# Substitutions in an antibody Fv against ribosomal protein bS16

This site on bS16, a protein of the small ribosomal subunit, poses a problem of mixed chemistry. Its strands and loops are crowded with long, flexible arginines, with aromatic and acidic side chains among them. An antibody covering it has to compensate for the water it strips from charged groups while also fitting the rings. All structures and binding effects described here are computed, and however plausible, none is measured.

Target sequence: MVKLRLKRFGRRNRSHYRITAVDGRRPRDSRVLEELGWYDPRAKTADQQVSLNRERIEHWLSVGAQPSDTLRNLLVRHGIVVRNK

Starting Fv: VH: QITLKESGPTLVKPTQTLTLTCTFSGFSDFNSYIIDSWIRQPPGKALEWLASIYLDDDKDYNPSLKSRLTVTKDTSKNQVVLTMTNMDPVDTATYYCARDKFSSFEYWGQGTLVTVSS VL: DIQMTQSPSSLSTSVGDRVTITCRASQDIDDDLAWYQQKPGKAPKLLIYDAQNLQSGVASRFSGSGSGTDFTFTISSLQPEDVATYFCQQSEDLPYTFGQGTKLEIK

Co-folded model of the target and the binder:
Amino acid sequence: MVKLRLKRFGRRNRSHYRITAVDGRRPRDSRVLEELGWYDPRAKTADQQVSLNRERIEHWLSVGAQPSDTLRNLLVRHGIVVRNK
Amino acid sequence: QITLKESGPTLVKPTQTLTLTCTFSGFSDFNSYIIDSWIRQPPGKALEWLASIYLDDDKDYNPSLKSRLTVTKDTSKNQVVLTMTNMDPVDTATYYCARDKFSSFEYWGQGTLVTVSS
Amino acid sequence: DIQMTQSPSSLSTSVGDRVTITCRASQDIDDDLAWYQQKPGKAPKLLIYDAQNLQSGVASRFSGSGSGTDFTFTISSLQPEDVATYFCQQSEDLPYTFGQGTKLEIK
Repeated sequence: MVKLRLKRFGRRNRSHYRITAVDGRRPRDSRVLEELGWYDPRAKTADQQVSLNRERIEHWLSVGAQPSDTLRNLLVRHGIVVRNK
Repeated sequence: QITLKESGPTLVKPTQTLTLTCTFSGFSDFNSYIIDSWIRQPPGKALEWLASIYLDDDKDYNPSLKSRLTVTKDTSKNQVVLTMTNMDPVDTATYYCARDKFSSFEYWGQGTLVTVSS
Repeated sequence: DIQMTQSPSSLSTSVGDRVTITCRASQDIDDDLAWYQQKPGKAPKLLIYDAQNLQSGVASRFSGSGSGTDFTFTISSLQPEDVATYFCQQSEDLPYTFGQGTKLEIK
């Protein structure tokens, strides 16, 4: 079972996030299967806030990958259809 | 083909200001960078991070060198510029630019050796 | 500043041997650790990010493990092209800091 997650990076007071596909069967030590983009919630303009590999994200969704709730909302806001489990 | 290339002087005198330019090519939207950085390596010593500039023009500097450093970018030229004032012989090092997405330095230039001597 | 201490400082071993290099952080850095390979006259090459994730295009004989303060880098079977200096780097907090390196040679 593959999950799509946000993983924090950057300095403590200026968090950035990676969008990753991970093997959900290994919770704490989950290996990253693919890097799918990034998200900077404090970016000054919308075009600097997010980068999505839409094709690869939609592929993982099509094979049943489940995004975290925060990531689901981000994907829907950018026009990516996320179906219920 | 992704490339980063440092350019600037290879010899400076003590007290002079060093200006280095990094030129980027070969990047696509899906591999867009978030952070561009300058890192140096004195001969035979560990790497030392100097400065980073973010996609939104936010900047971070090594606190030990902050008063001497300025980093800027010119997105129209795909360039990032480092300025370091009051150079001293201890600043002799190979200077690298690097680009990363996640605070791990994925792409590096070939480096340029800057010698500071009279 | 977070200090990164590598061990050993140098290592000489044979082709085919398992190589282990350790890196210790002066405070908890979670898994915010990268490993680099640097050959003479060349820029560092990223091998491992987030302590255990293999960078794209890097050979599978390279691996990393650990979290918190103690980290291990492993080459499962040393190859002649692996002669280089290896560095760890933390990205948990600024300034980003690097280990002094481990020089790896073949005997």

The prefixes H: and L: mark the antibody's heavy and light chains, and residues without a prefix belong to the target. Numbering runs sequentially along each chain and follows no antibody scheme. Each variant is built on the best design so far and compared with it.

## Variant 1: D to Y at position H:58, D to N at position H:60

The predicted effect of this pair on binding is strongly unfavorable. In the starting CDR-H2, H:D58 forms salt bridges with R11 and R14, while H:D60 lies against R11 and pairs with its charge. The variant cannot be placed reliably on the target, so its contacts are unknown. Removing negative charge beside an arginine-rich loop is a likely cause, and the starting design stays.

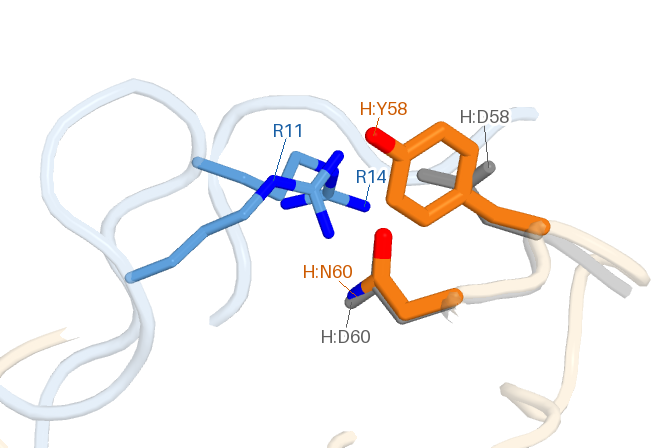
D to Y at H:58 and D to N at H:60, overlaid on the earlier pose, with old side chains gray, new ones orange, and target residues R11 and R14 blue. Throughout, dashed lines are the polar contacts of just the one model drawn; the text goes by what most predictions agree on, which may be fewer bonds.

## Variant 2: D to I at position L:31

The computed effect on binding is about nil. L:D31 in CDR-L1 makes a salt bridge with K7, which isoleucine only grazes. Elsewhere, L:Q52 gains a hydrogen bond to the backbone of S30. That bond may offset the loss, or this salt bridge may be worth little. The substitution is not carried forward.

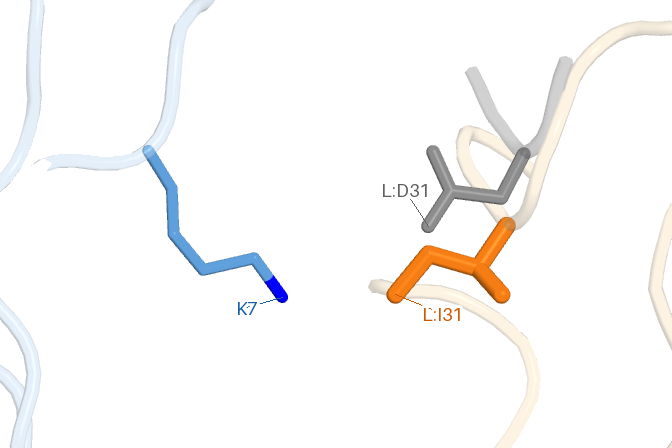
D to I at L:31, shown with K7.

## Variant 3: D to N at position H:60

This variant is expected to bind less tightly than the best design so far. Asparagine is close to aspartate in size but lacks the charge that pairs with R11. No dependable binding geometry emerges, but a setback from so conservative a substitution suggests that the charge itself matters. H:D60 stays.

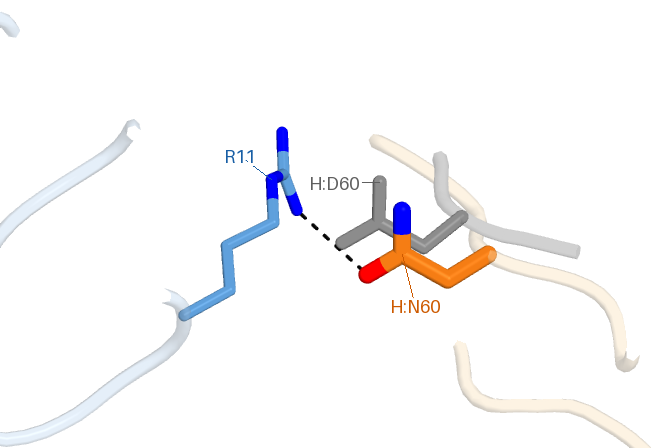
D to N at H:60, shown with R11.

## Variant 4: D to W at position H:60, F to T at position H:102

Modelled against the target, this variant shows a large loss in affinity. Tryptophan removes the acid facing R11. Threonine replaces a CDR-H3 ring that rests on F9, R18 and E35 in the target's strands, and is probably too small to cover them. The new pose is uncertain and the two costs cannot be separated. Neither substitution is kept.

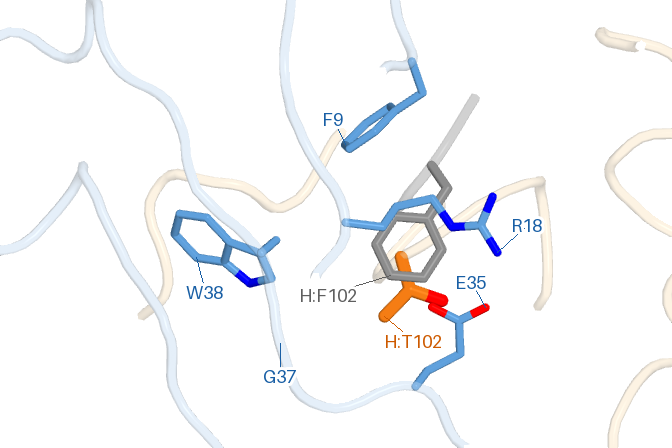
F to T at H:102, overlaid on the earlier pose, with F9, R18, E35 and W38.

## Variant 5: Y to S at position L:49, E to D at position L:92

The call on predicted binding is favorable. Framework residue L:Y49 lies against E35, whereas serine makes no lasting contact. In CDR-L3, L:E92 pairs with R8. The shorter aspartate keeps that salt bridge, adds another with R12 and makes a backbone hydrogen bond to R8, while neighboring L:D93 settles against R12.

A closer fit of CDR-L3 to these arginines plausibly explains the gain, though removing the tyrosine may also contribute. Both substitutions are carried forward.

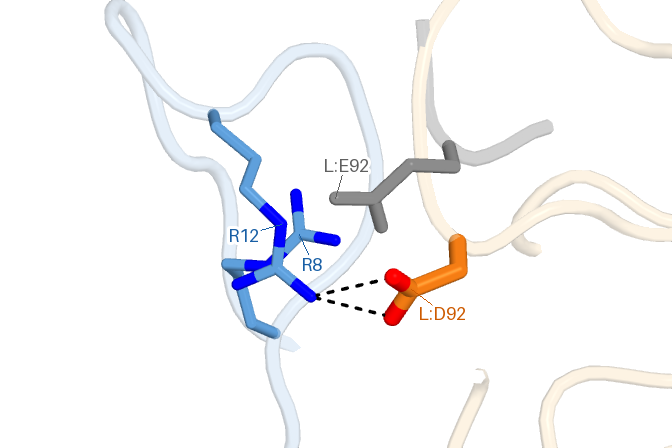
E to D at L:92, shown with R8 and R12.

## Variant 6: Y to I at position H:33, D to N at position H:60

The computed effect on binding is strongly unfavorable. H:Y33 in CDR-H1 nestles against F9, H16 and W38 and hydrogen-bonds to H16. Isoleucine offers neither a ring nor a hydroxyl, and the variant has no trustworthy pose. The setback is larger than for the H:60 asparagine alone, which suggests that the tyrosine matters, although the light chains in those comparisons differ. Both substitutions are dropped.

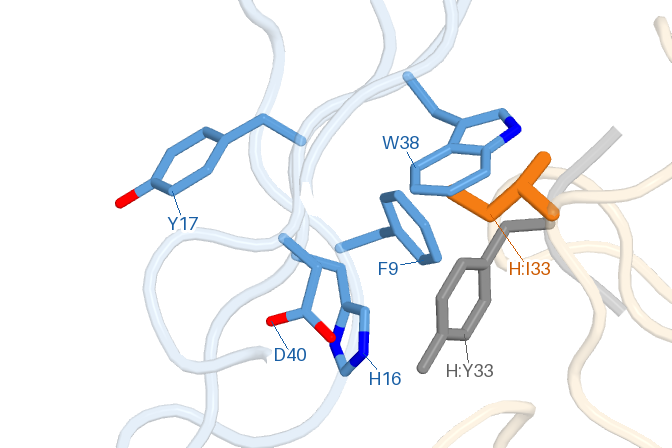
Y to I at H:33, shown with F9, H16 and W38.

## Variant 7: F to S at position H:30, D to S at position H:56

This variant is predicted to bind more tightly than the best design so far. H:F30 touches target N53 in the starting design but by now has no stable contact, and neither does its replacement. H:D56 pairs with R14 while sitting close to the like charge of D40. Serine gives up both interactions and just brushes Q48.

Relief from repulsion may outweigh the lost salt bridge, but an indirect effect of H:30 cannot be excluded. Both serines are carried forward.

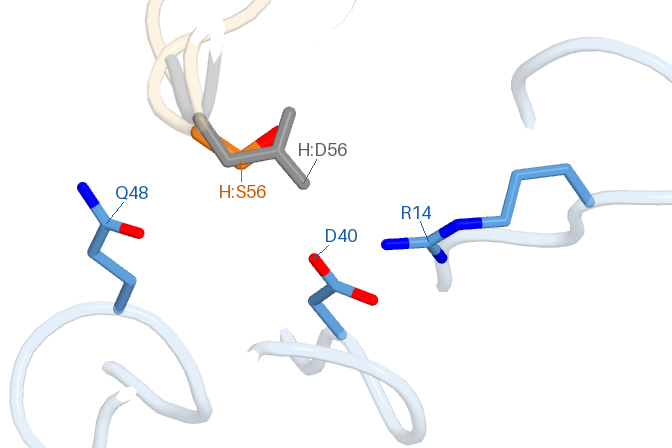
D to S at H:56, shown with R14, D40 and Q48.

## Variant 8: L to T at position L:94

The calculation gives a gain in affinity. Leucine and threonine both rest against R11 from CDR-L3, and elsewhere L:N53 picks up a hydrogen bond to the backbone of V32, also seen in the starting design. A smaller, more polar side chain may suit this charged neighborhood, but the local contacts do not explain the gain. The threonine is kept.

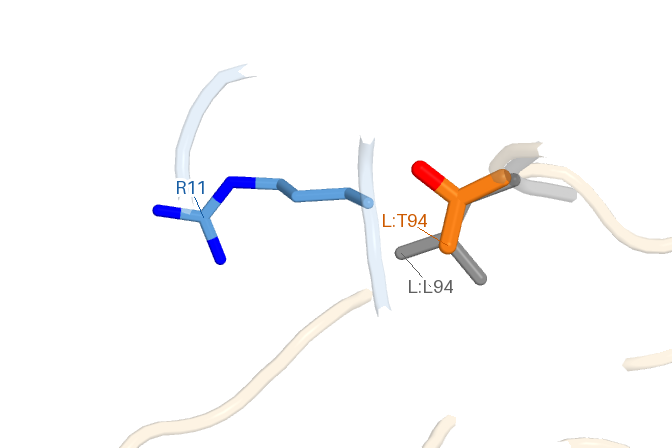
L to T at L:94, shown with R11.

## Variant 9: Y to H at position H:54, F to R at position H:102

The call on modelled binding is unfavorable. H:Y54 leans on H16, which histidine scarcely reaches. Arginine at H:102 makes a salt bridge with E35 and a backbone hydrogen bond to R18, but gives up the phenylalanine's packing against F9 and R18.

The pose also shifts. H:S32 gains a hydrogen bond to E35 and H:Y33 a backbone hydrogen bond to R18, while H:D58 moves near the like charge of D40. H:D60 loses its packing against R11, H:S103 its bond to the G10 backbone, and L:D28 its salt bridge with R28. The new polar contacts apparently do not repay this disruption, and neither substitution is kept.

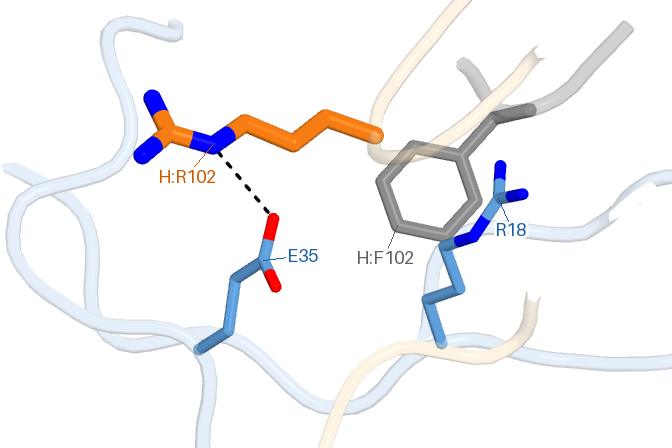
F to R at H:102 beside R18 and E35, with the old binder overlaid on the new pose.

## Variant 10: S to K at position H:56, N to R at position L:53

The predicted effect on binding is unfavorable. Lysine packs against Q48, where serine only skims Q48 and D40. In CDR-L2, arginine stays against V32 and pairs with E35, but forfeits the asparagine's bond to the V32 backbone and approaches the positive R18. Salt bridges from L:D28 and L:D30 to R28 disappear, as does the bond from H:S103 to G10. Adding positive charge against so basic a surface may cost more than it returns. The pair is set aside.

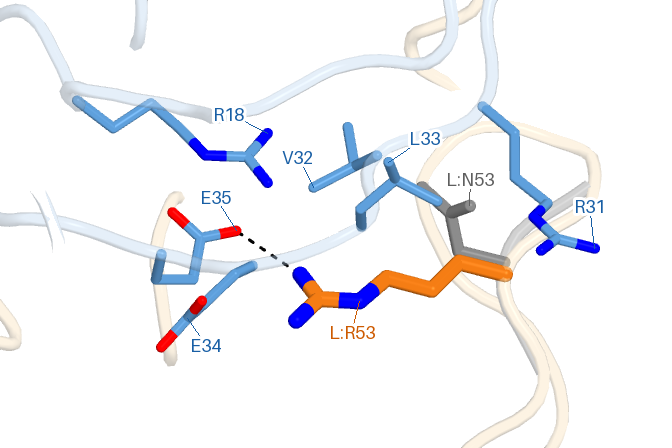
N to R at L:53, shown with R18, V32 and E35.

## Variant 11: D to Q at position H:60, N to I at position L:53

This variant is expected to bind less tightly than the best design so far. Glutamine still lies against R11 but cannot form the salt bridge. Isoleucine contacts R31 in place of V32 and has no side-chain amide to bond with the backbone. Each substitution leaves only packing where there was a polar interaction, so either could be responsible. Neither is retained.

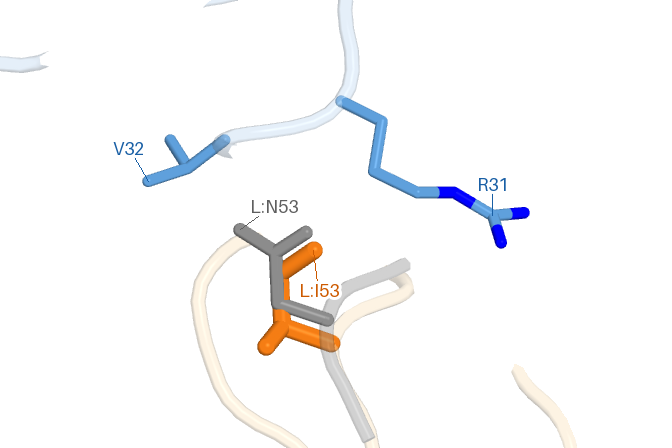
N to I at L:53, shown with R31 and V32.

## Variant 12: D to Y at position L:93

Modelled against the target, this substitution brings a large loss in affinity. L:D93 sits against R12 and hydrogen-bonds to its backbone. Tyrosine still touches and hydrogen-bonds to R12, but the bond to the backbone is gone. Farther away, L:D30 loses R28 and L:N53 loses its hold on V32. The bulky, neutral ring may disturb how the light chain sits, as well as removing a charge near the arginines. The aspartate stays.

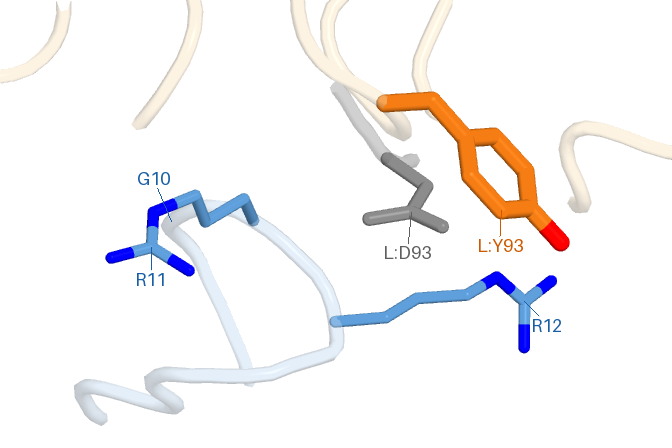
D to Y at L:93, shown with G10, R11 and R12.

## Variant 13: D to F at position H:60, D to N at position L:50

The call on predicted binding is strongly unfavorable. H:D60 pairs with R11, and L:D50 in CDR-L2 bridges K7 and R18 despite lying near E35. With both acids neutralized, no reliable pose is found. Lost attraction probably exceeds any relief near E35, though the share due to L:50 is unknown. Both aspartates remain.

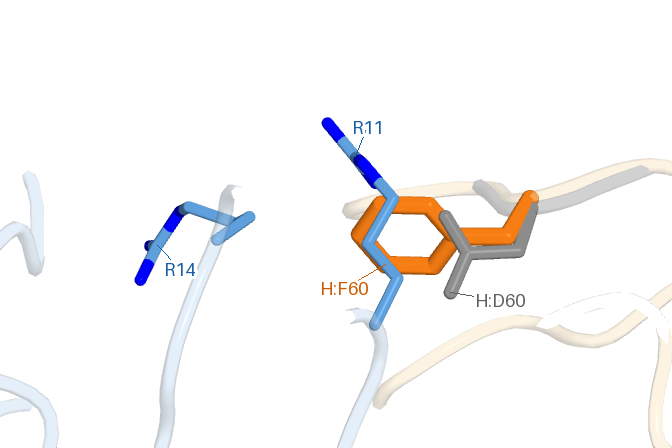
D to F at H:60, overlaid on the earlier pose, with R11 and R14.

## Variant 14: L to I at position H:55, D to K at position H:58

The computed effect on binding is sharply unfavorable. H:L55 fits against W38 and Q48, whereas isoleucine, which branches nearer the backbone, holds no persistent contact. Lysine at H:58 touches R14 but replaces a salt bridge with positive charge close to R11 and R14. Also lost are the packing of H:D60 against R11, the L:D30 salt bridge with R28 and the L:N53 bond to V32. Charge reversal is a likely cause, perhaps compounded by poorer packing. The pair is dropped.

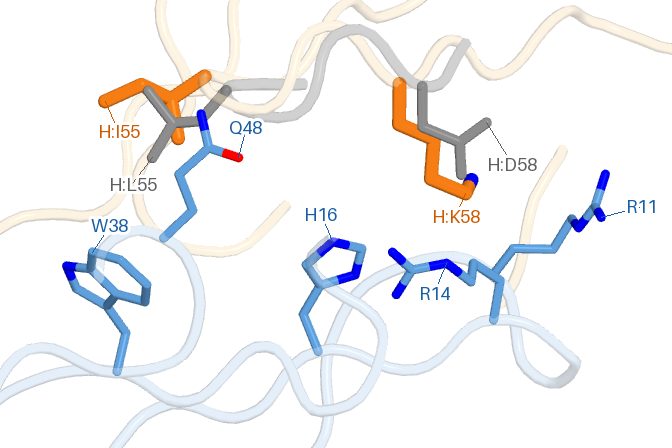
D to K at H:58 and L to I at H:55, shown with R11, R14, W38 and Q48.

## Variant 15: D to Q at position L:92, T to W at position L:94

This variant is predicted to bind far less tightly than the best design so far. Glutamine keeps the backbone hydrogen bond to R8 but loses the salt bridges with R8 and R12. Tryptophan rests on R11, as threonine does. Elsewhere, H:S103 loses its bond to G10 and L:Q52 comes away from R31. Missing charge and added bulk may both contribute, and neither substitution is kept.

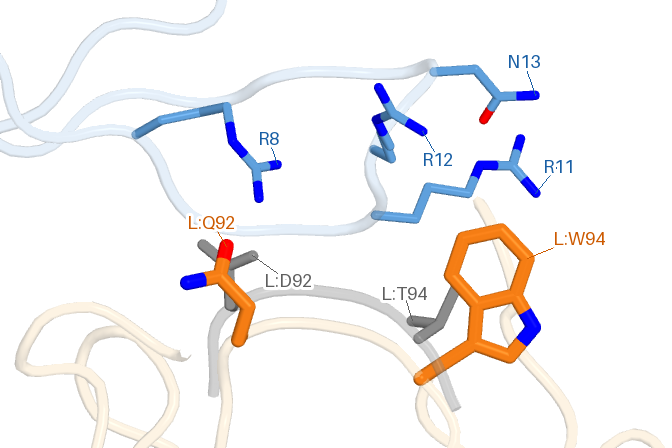
D to Q at L:92 and T to W at L:94, shown with R8, R11 and R12.

## The resulting design

Variant 8 is the best overall, and its predicted binding is far better than that of the starting Fv. It carries serines at H:30, H:56 and L:49, aspartate at L:92 and threonine at L:94.

Final Fv: VH: QITLKESGPTLVKPTQTLTLTCTFSGFSDSNSYIIDSWIRQPPGKALEWLASIYLSDDKDYNPSLKSRLTVTKDTSKNQVVLTMTNMDPVDTATYYCARDKFSSFEYWGQGTLVTVSS VL: DIQMTQSPSSLSTSVGDRVTITCRASQDIDDDLAWYQQKPGKAPKLLISDAQNLQSGVASRFSGSGSGTDFTFTISSLQPEDVATYFCQQSDDTPYTFGQGTKLEIK

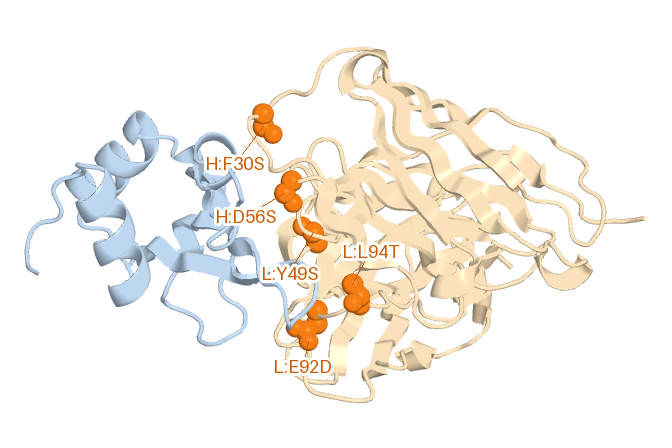
The final complex, with the target pale blue, the binder pale orange, and side chains that differ from the start as orange spheres.

## What this target wants from a binder

The predictions favor aspartates facing the target's basic residues: H:D60 at R11, H:D58 at R14, L:D92 at R8 and R12, L:D93 at R12, and L:D50 at K7 and R18. Single substitutions support H:D60 and L:D93, while the others rest on paired changes. In the confidently modelled final interface, L:D28 and L:D30 also meet R28, and L:D31 and L:D32 meet K7. Placement matters, however: L:D31 appears dispensable, and the best design has a neutral serine at H:56, near D40.

Beside these charges, the favored design sets aromatic rings at H:33, H:54 and H:102 against the patch around F9, H16 and W38, with leucine at H:55. Small polar residues complete it, with L:N53 and H:S103 bonding to the target's backbone and L:T94 lying against R11.

The predictions argue against neutralizing the acids that face R8 through R14, adding positive charge near the arginines, replacing the rings that cover F9, or putting bulky aromatics at L:93 and L:94. A new salt bridge to E35 is not enough to improve either variant that makes one.